User: The target is the pre-rRNA-processing protein TSR2 homolog from Ovalentaria, possibly just one domain of it, and the binder is a 79-residue minibinder.

Target: MAAAAASREIFTEGVRAVLHTWPVLQIAVDNGFGGVYGQQKADWIVDVVQQYFHDNADLQQYEVEDFIAELMDQEFNTVVDDGSLPQVSISLLQMFSQWQQGALEQLKHTINTLTQNKSQRAKVTAQPTQSDEESDGETQVRLT

Starting design: MIRDALAFGNYFLIIYYENGKFYLELLKYDEYEYEIIAETDDIEEVYETAKKIMEDDASEEQLIAIRKLLKRLISLYNQ

Modelled complex:
Amino acid sequence: MAAAAASREIFTEGVRAVLHTWPVLQIAVDNGFGGVYGQQKADWIVDVVQQYFHDNADLQQYEVEDFIAELMDQEFNTVVDDGSLPQVSISLLQMFSQWQQGALEQLKHTINTLTQNKSQRAKVTAQPTQSDEESDGETQVRLT
Amino acid sequence: MIRDALAFGNYFLIIYYENGKFYLELLKYDEYEYEIIAETDDIEEVYETAKKIMEDDASEEQLIAIRKLLKRLISLYNQ
């Protein structure tokens, strides 16, 4: 079954969910490794990655890993070697396979599971929100 | 300023050159603070300090990654 063009946006949302829950990208953006436009770069990378899947038939896991690693190196001067690239790549391939098969409810469920797992990890390891302390204390502890 | 980073284990190792010195910084994923762990005009001190932080558990690929970052810095600033 060929993928429906009207549902293409669901795969893009899946890519966004994977990349927004990936600590390496979030930390790189938050700490300015991409420069002053790091968040815009991160948003653009979502589009680049979804297009990469649509432009290339039969991507293998190592090809996805290499593509994402190259994007992080080129755009954020970051070598990714924390063991996370395989899992990121498998998640993206799973979502693209679900999209190609027209399994859109399964894809939506996979997306929701990713965001729920991120919330649980964030609750255990990071403070979600406090009214005034996070606005000040987290932004910069080192000044040159 | 060009900053090069390696995501390793639960850390970023950050390397850059500024005002005649090399800096090696450590950033843990969940602490939100930088720690300067080397500030020197000796690039070899940066490499040796990075190796110590990565401990004996660093894989060959991870050690190659550190050399890649240092080589990039050396090519830009040529000491």

How does the design sit?

Model: All structures and binding effects here, however plausible, are computed rather than measured. The binder's first strand pairs with the target's: A5 and A7 make backbone hydrogen bonds to target N77, V79, D81 and D82, while L6 rests on V79. Binder F12 covers target V24, I27 and F33, with I14 also on F33. From the binder's loops, Y29 meets target P23, I27 and D82, and Y34 meets N31. On its second helix, Q62 touches target D81, L69 touches V79, and K68 and R72 form salt bridges with D73.

User: Would you keep F12L or drop it?

Model: Drop it; predicted binding suffers. Leucine, on the second strand, still reaches target F33 but loses V24 and I27. It is probably too small to span that hydrophobic patch as the ring does.

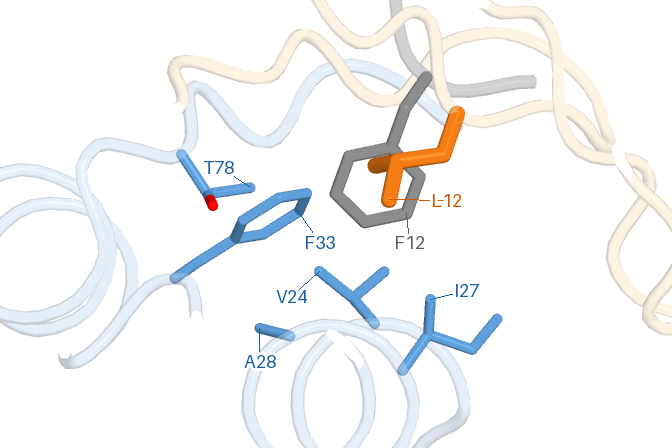
F12L with target V24, I27 and F33 (old side chain gray, new orange, target residues blue). Here and below, any dashes link polar atoms that lie close in one sampled model; the text counts only contacts that most of the models share.

User: If A7G, F12V and E25S were the only differences from the running best, would binding stay the same?

Model: No, it is predicted to fall sharply, with no reliable pose. Glycine may loosen the pairing strand, and valine offers the hydrophobic patch less surface. Binder E25 has no lasting contact to lose. The effects can't be separated.

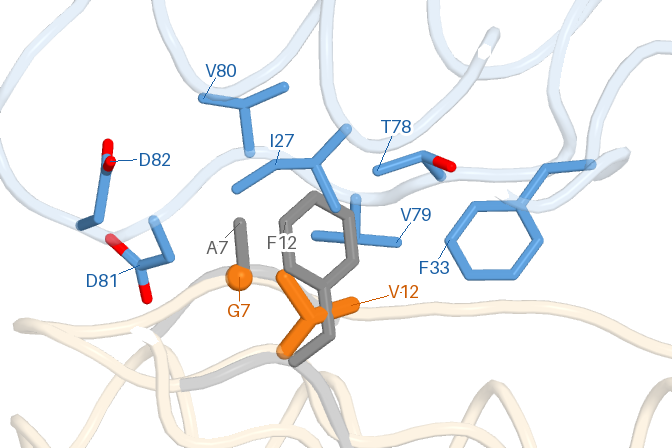
A7G and F12V on the earlier pose, with target I27, F33 and V79 to D82.

User: Is the L6F, A7H variant a stronger binder?

Model: No, far weaker in the prediction, and it finds no convincing placement. Both edits add rings to the pairing strand, which may crowd target V79 and D82.

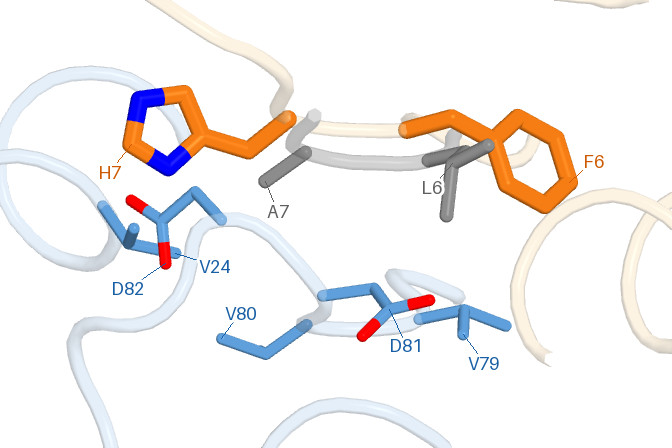
L6F and A7H on the earlier pose, with target V24 and V79 to D82.

User: Could L6A with Y34M boost affinity?

Model: No, predicted affinity drops. Alanine only grazes target V79, and methionine gives up tyrosine's hydrogen bond and packing with target N31. Binder K68 also loses its salt bridge. New contacts from binder R3 and F12 apparently don't compensate.

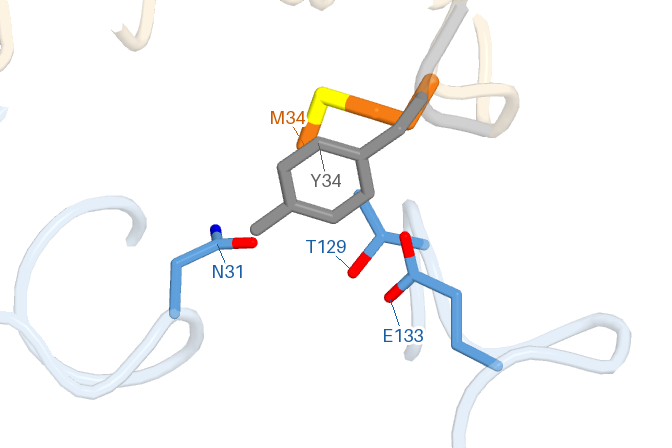
Y34M with target N31, T129 and E133.

User: Do A7P and E35S leave binding unchanged?

Model: No, computed binding goes down steeply, leaving no trustworthy pose. Proline lacks the backbone NH used in strand pairing, so it is the likelier cause; binder loop residue E35 holds no steady contact.

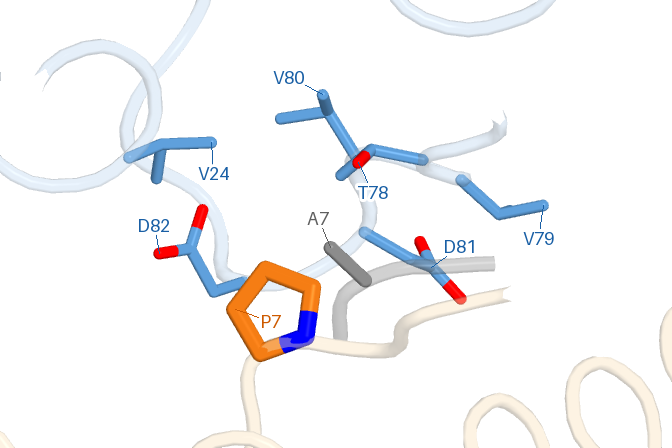
A7P with target V24 and T78 to D82.

User: Keep or drop F12H, Y34H and R72H?

Model: Drop them; predicted binding suffers badly, and the placement becomes uncertain. Histidine is more polar than phenylalanine, shorter than tyrosine and mostly uncharged, so the hydrophobic patch, the target N31 contact and a D73 salt bridge could all be affected.

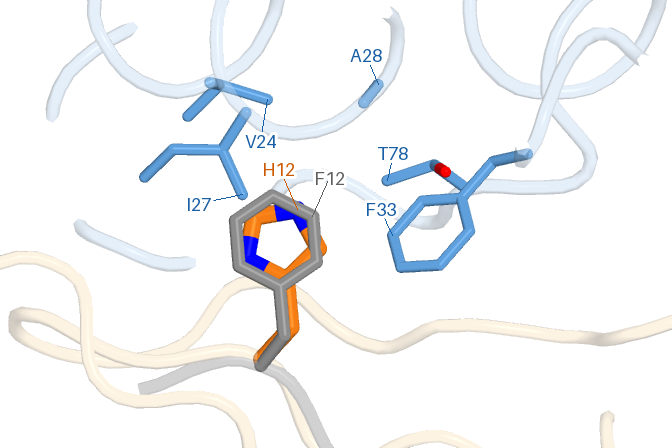
F12H on the earlier pose, with target V24, I27 and F33.

User: With Q62R as the only difference, would binding remain the same?

Model: No, it is predicted to increase greatly, and this becomes the running best. Glutamine merely rests against target D81. Arginine keeps that packing and adds a salt bridge and a hydrogen bond to D81's backbone. Its reach and charge seem to outweigh lost packing by binder A7 and L69.

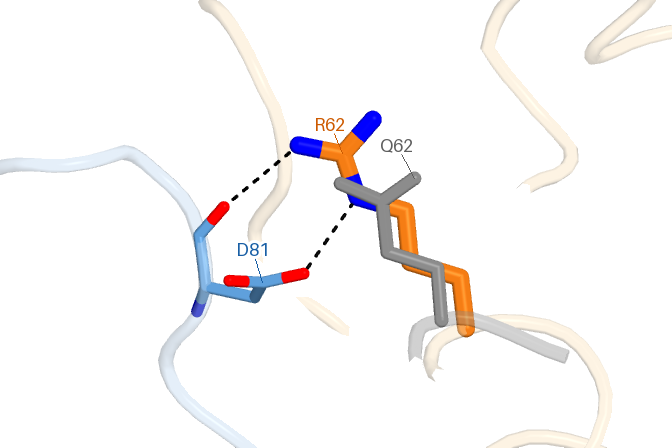
Q62R with target D81.

User: Is Y11H stronger than the running best?

Model: No, it is predicted to be about equivalent, so it isn't kept. The pose moves, but neither side chain at this second-strand position steadily touches the target.

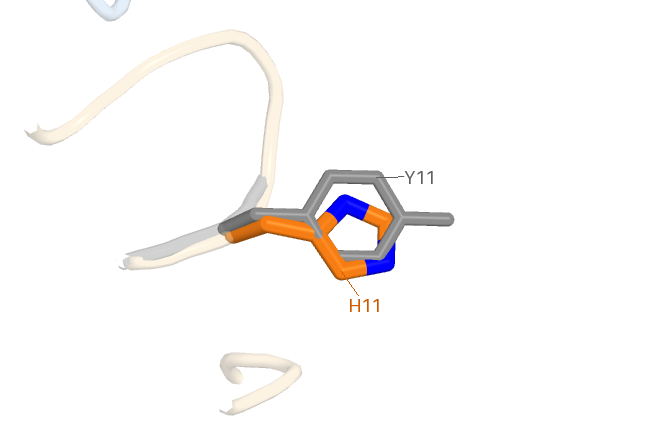
Y11H, with no target residue close enough to draw.

User: Could R3E, E33D and K68E improve affinity?

Model: No, they are expected to reduce it greatly. Binder R3, which in the running best hydrogen-bonds to target N31's backbone and lies on F33, becomes a glutamate that scarcely makes contact. K68E removes a salt bridge to target D73, while E33D loses only a faint touch on the target's tail. The charge reversals probably suit this acidic surface poorly.

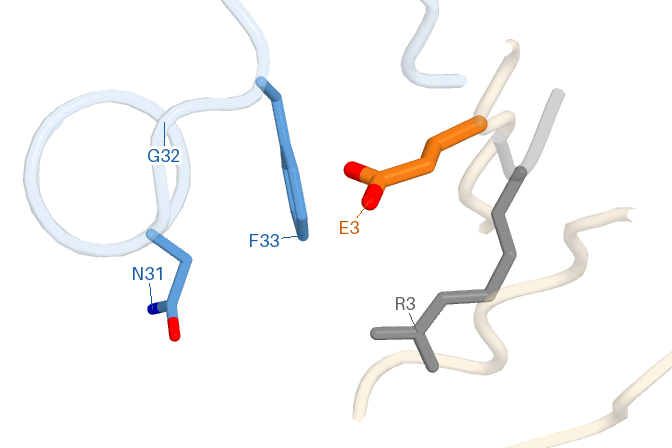
R3E with target N31, G32 and F33.

User: Is binding unchanged by E31V and R72P?

Model: No, it falls a long way in the prediction. Proline loses arginine's salt bridge with target D73 and its packing on N77, and may distort the helix. Binder position 31 makes no steady contact either way, so suspicion falls on R72P.

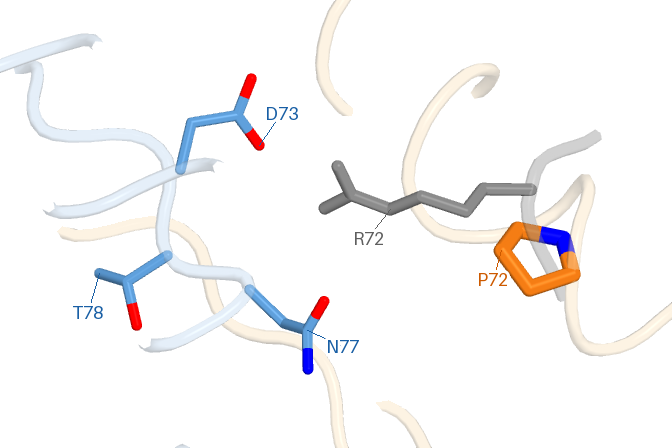
R72P with target D73, N77 and T78.

User: Would you keep Y29Q, E33N and R62Y?

Model: No; predicted binding suffers heavily, and no dependable pose emerges. The edits remove the ring lying on target P23 and I27 and the charge paired with D81. Either could matter more than binder E33's slight contact.

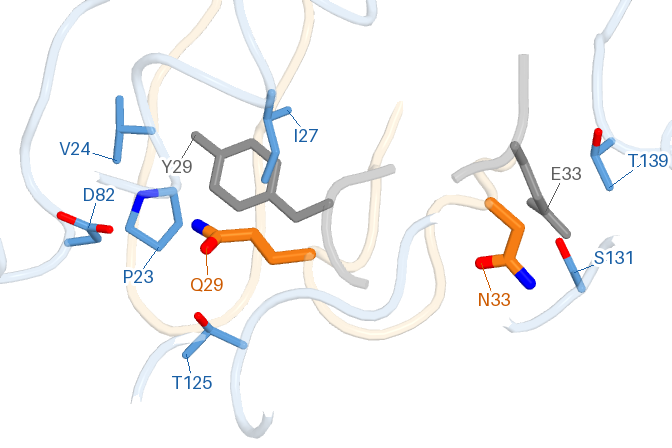
Y29Q and E33N with target P23, I27, D82 and T139.

User: Would binding hold steady with E33L and L69E?

Model: No, a large decrease is predicted. Binder L69 lightly touches target N77 and V79; glutamate there puts negative charge near D73, and repulsion is a plausible cause. The pose also shifts, and leucine at binder position 33 finds no lasting partner.

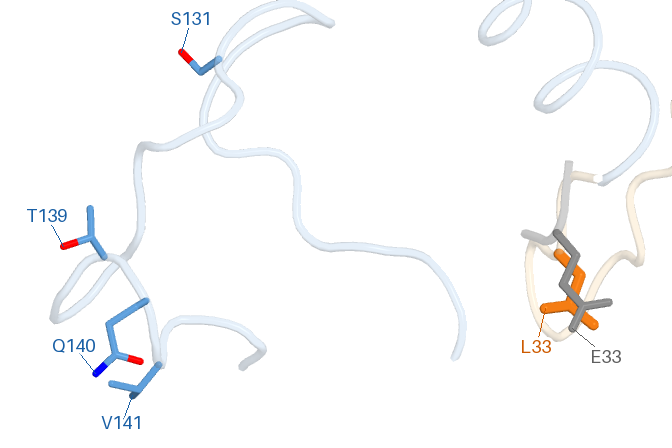
E33L with target S131 and T139 to V141.

User: Does L6P make a stronger binder?

Model: No, a much weaker one by prediction, with no credible pose. Leucine packs on target V79 from between the paired residues A5 and A7. Proline probably bends the strand out of its pairing shape.

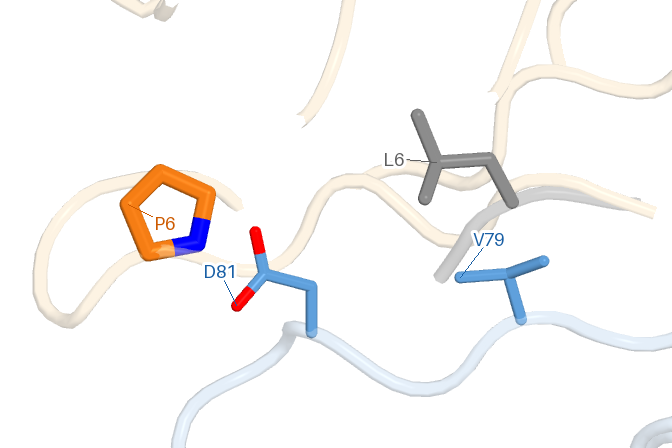
L6P on the earlier pose, with target V79 and D81.

User: Could D30I boost binding?

Model: No, predicted binding declines. This binder loop position trades a glancing contact with target R121 for one with T125. That explains little, though aspartate may suit the loop or the nearby positive charge better.

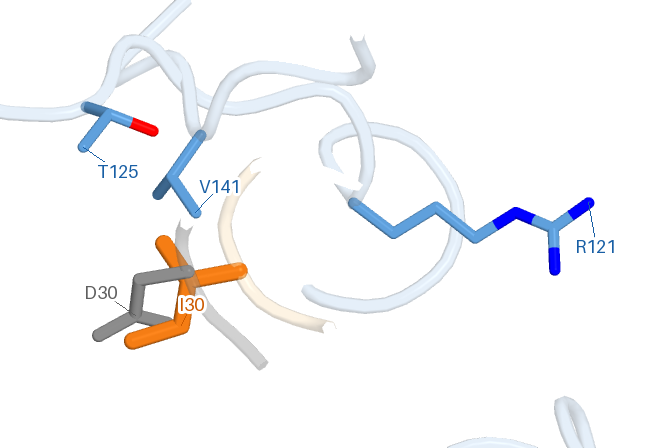
D30I with target R121, T125 and V141.

User: Do D4A, F8Y and E33D leave binding where it is?

Model: No, computed binding goes up, and all three enter the running best. The edited residues have little contact: on the first strand, A4 brushes target F33 and N77, Y8 brushes D81 and D82 as phenylalanine does, and binder D33 has no steady partner.

The pose shifts, however. Binder R3 gains a hydrogen bond to target N77, F12 reaches T78, L69 regains V79, and E61 no longer sits near the like-charged D81. Binder Y34 loses its hydrogen bond, and A5 its packing on T78. The rearrangement may explain the gain, but no single edit can be credited.

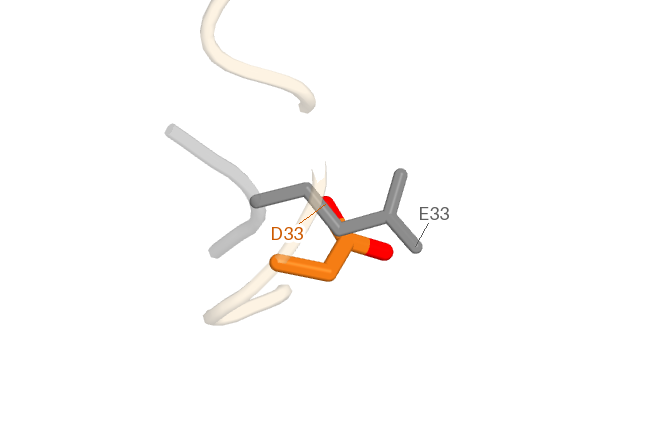
E33D, with no target residue near enough to show.

User: Keep K52R or drop it?

Model: Either way; predicted binding hardly moves, so K52 stays. Although the pose shifts, this first-helix edit preserves the charge, and neither residue holds a target contact.

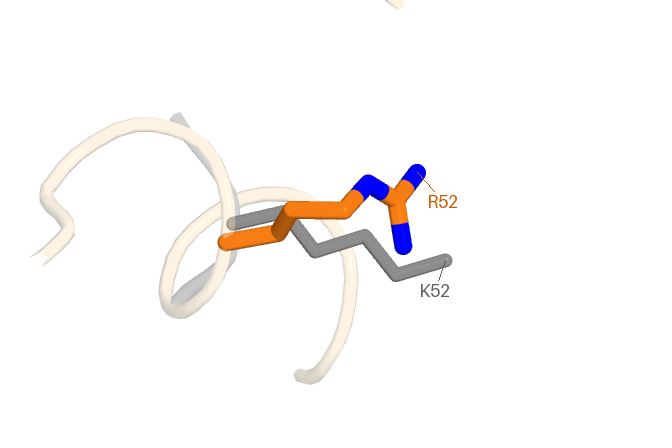
K52R, with no target residue in drawing range.

User: If K28P and I53V were the only differences, would binding remain the same?

Model: No, it is predicted to increase, so both are kept. Neither position, on the third strand and first helix respectively, steadily contacts the target before or after. Binder F12 gains packing on target A28, perhaps through a small adjustment of the fold, but the contacts don't establish the cause.

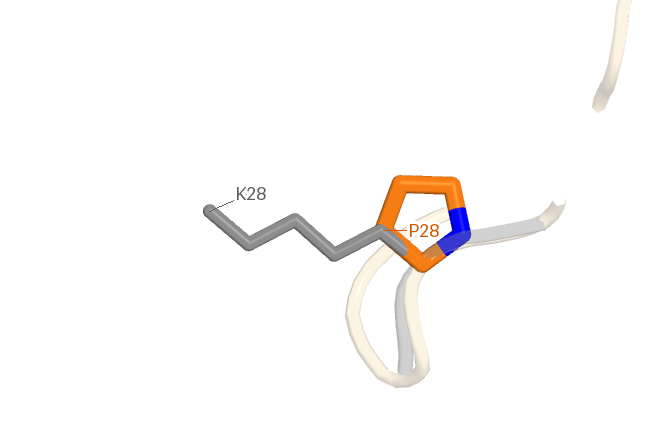
K28P, with no target residue close enough to draw.

User: Which design is best overall?

Model: The one carrying D4A, F8Y, K28P, E33D, I53V and Q62R. Its modelled interface is confident, and it is predicted to bind far better than the start.

Final design: MIRAALAYGNYFLIIYYENGKFYLELLPYDEYDYEIIAETDDIEEVYETAKKVMEDDASEERLIAIRKLLKRLISLYNQ

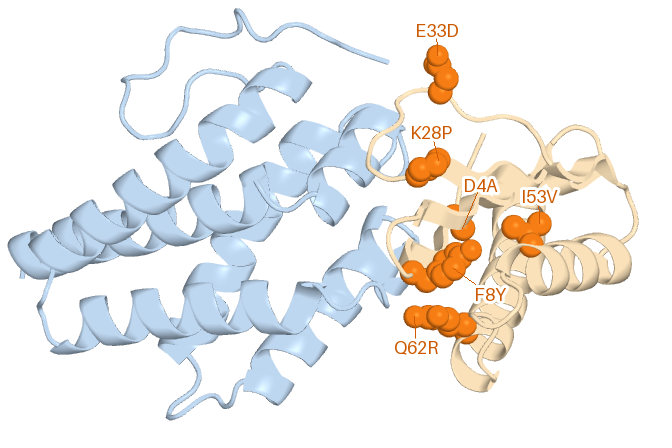
The final complex, target pale blue and binder pale orange, with side chains that differ from the start as orange spheres.

User: What does this target want from a binder?

Model: The predictions favor a regular strand at binder positions 5 to 7, pairing with the target's backbone from N77 to D82. Small alanines flank L6, which joins A65 and L69 on target V79. They favor a large hydrophobic ring at position 12 over target V24, I27, A28, F33 and T78, supported by I14 on F33 and Y29 on P23, I27 and D82.

Positive side chains suit the edges: R62 at target D81, the clearest single gain, K68 and R72 at D73, and R3 at N31's backbone. The predictions argue against proline in the pairing strand, a smaller residue at 12 and isoleucine at 30. On the less direct evidence of combined edits, also avoid glycine or bulk at 7, proline at 72, and negative charge at 3, 68 or 69.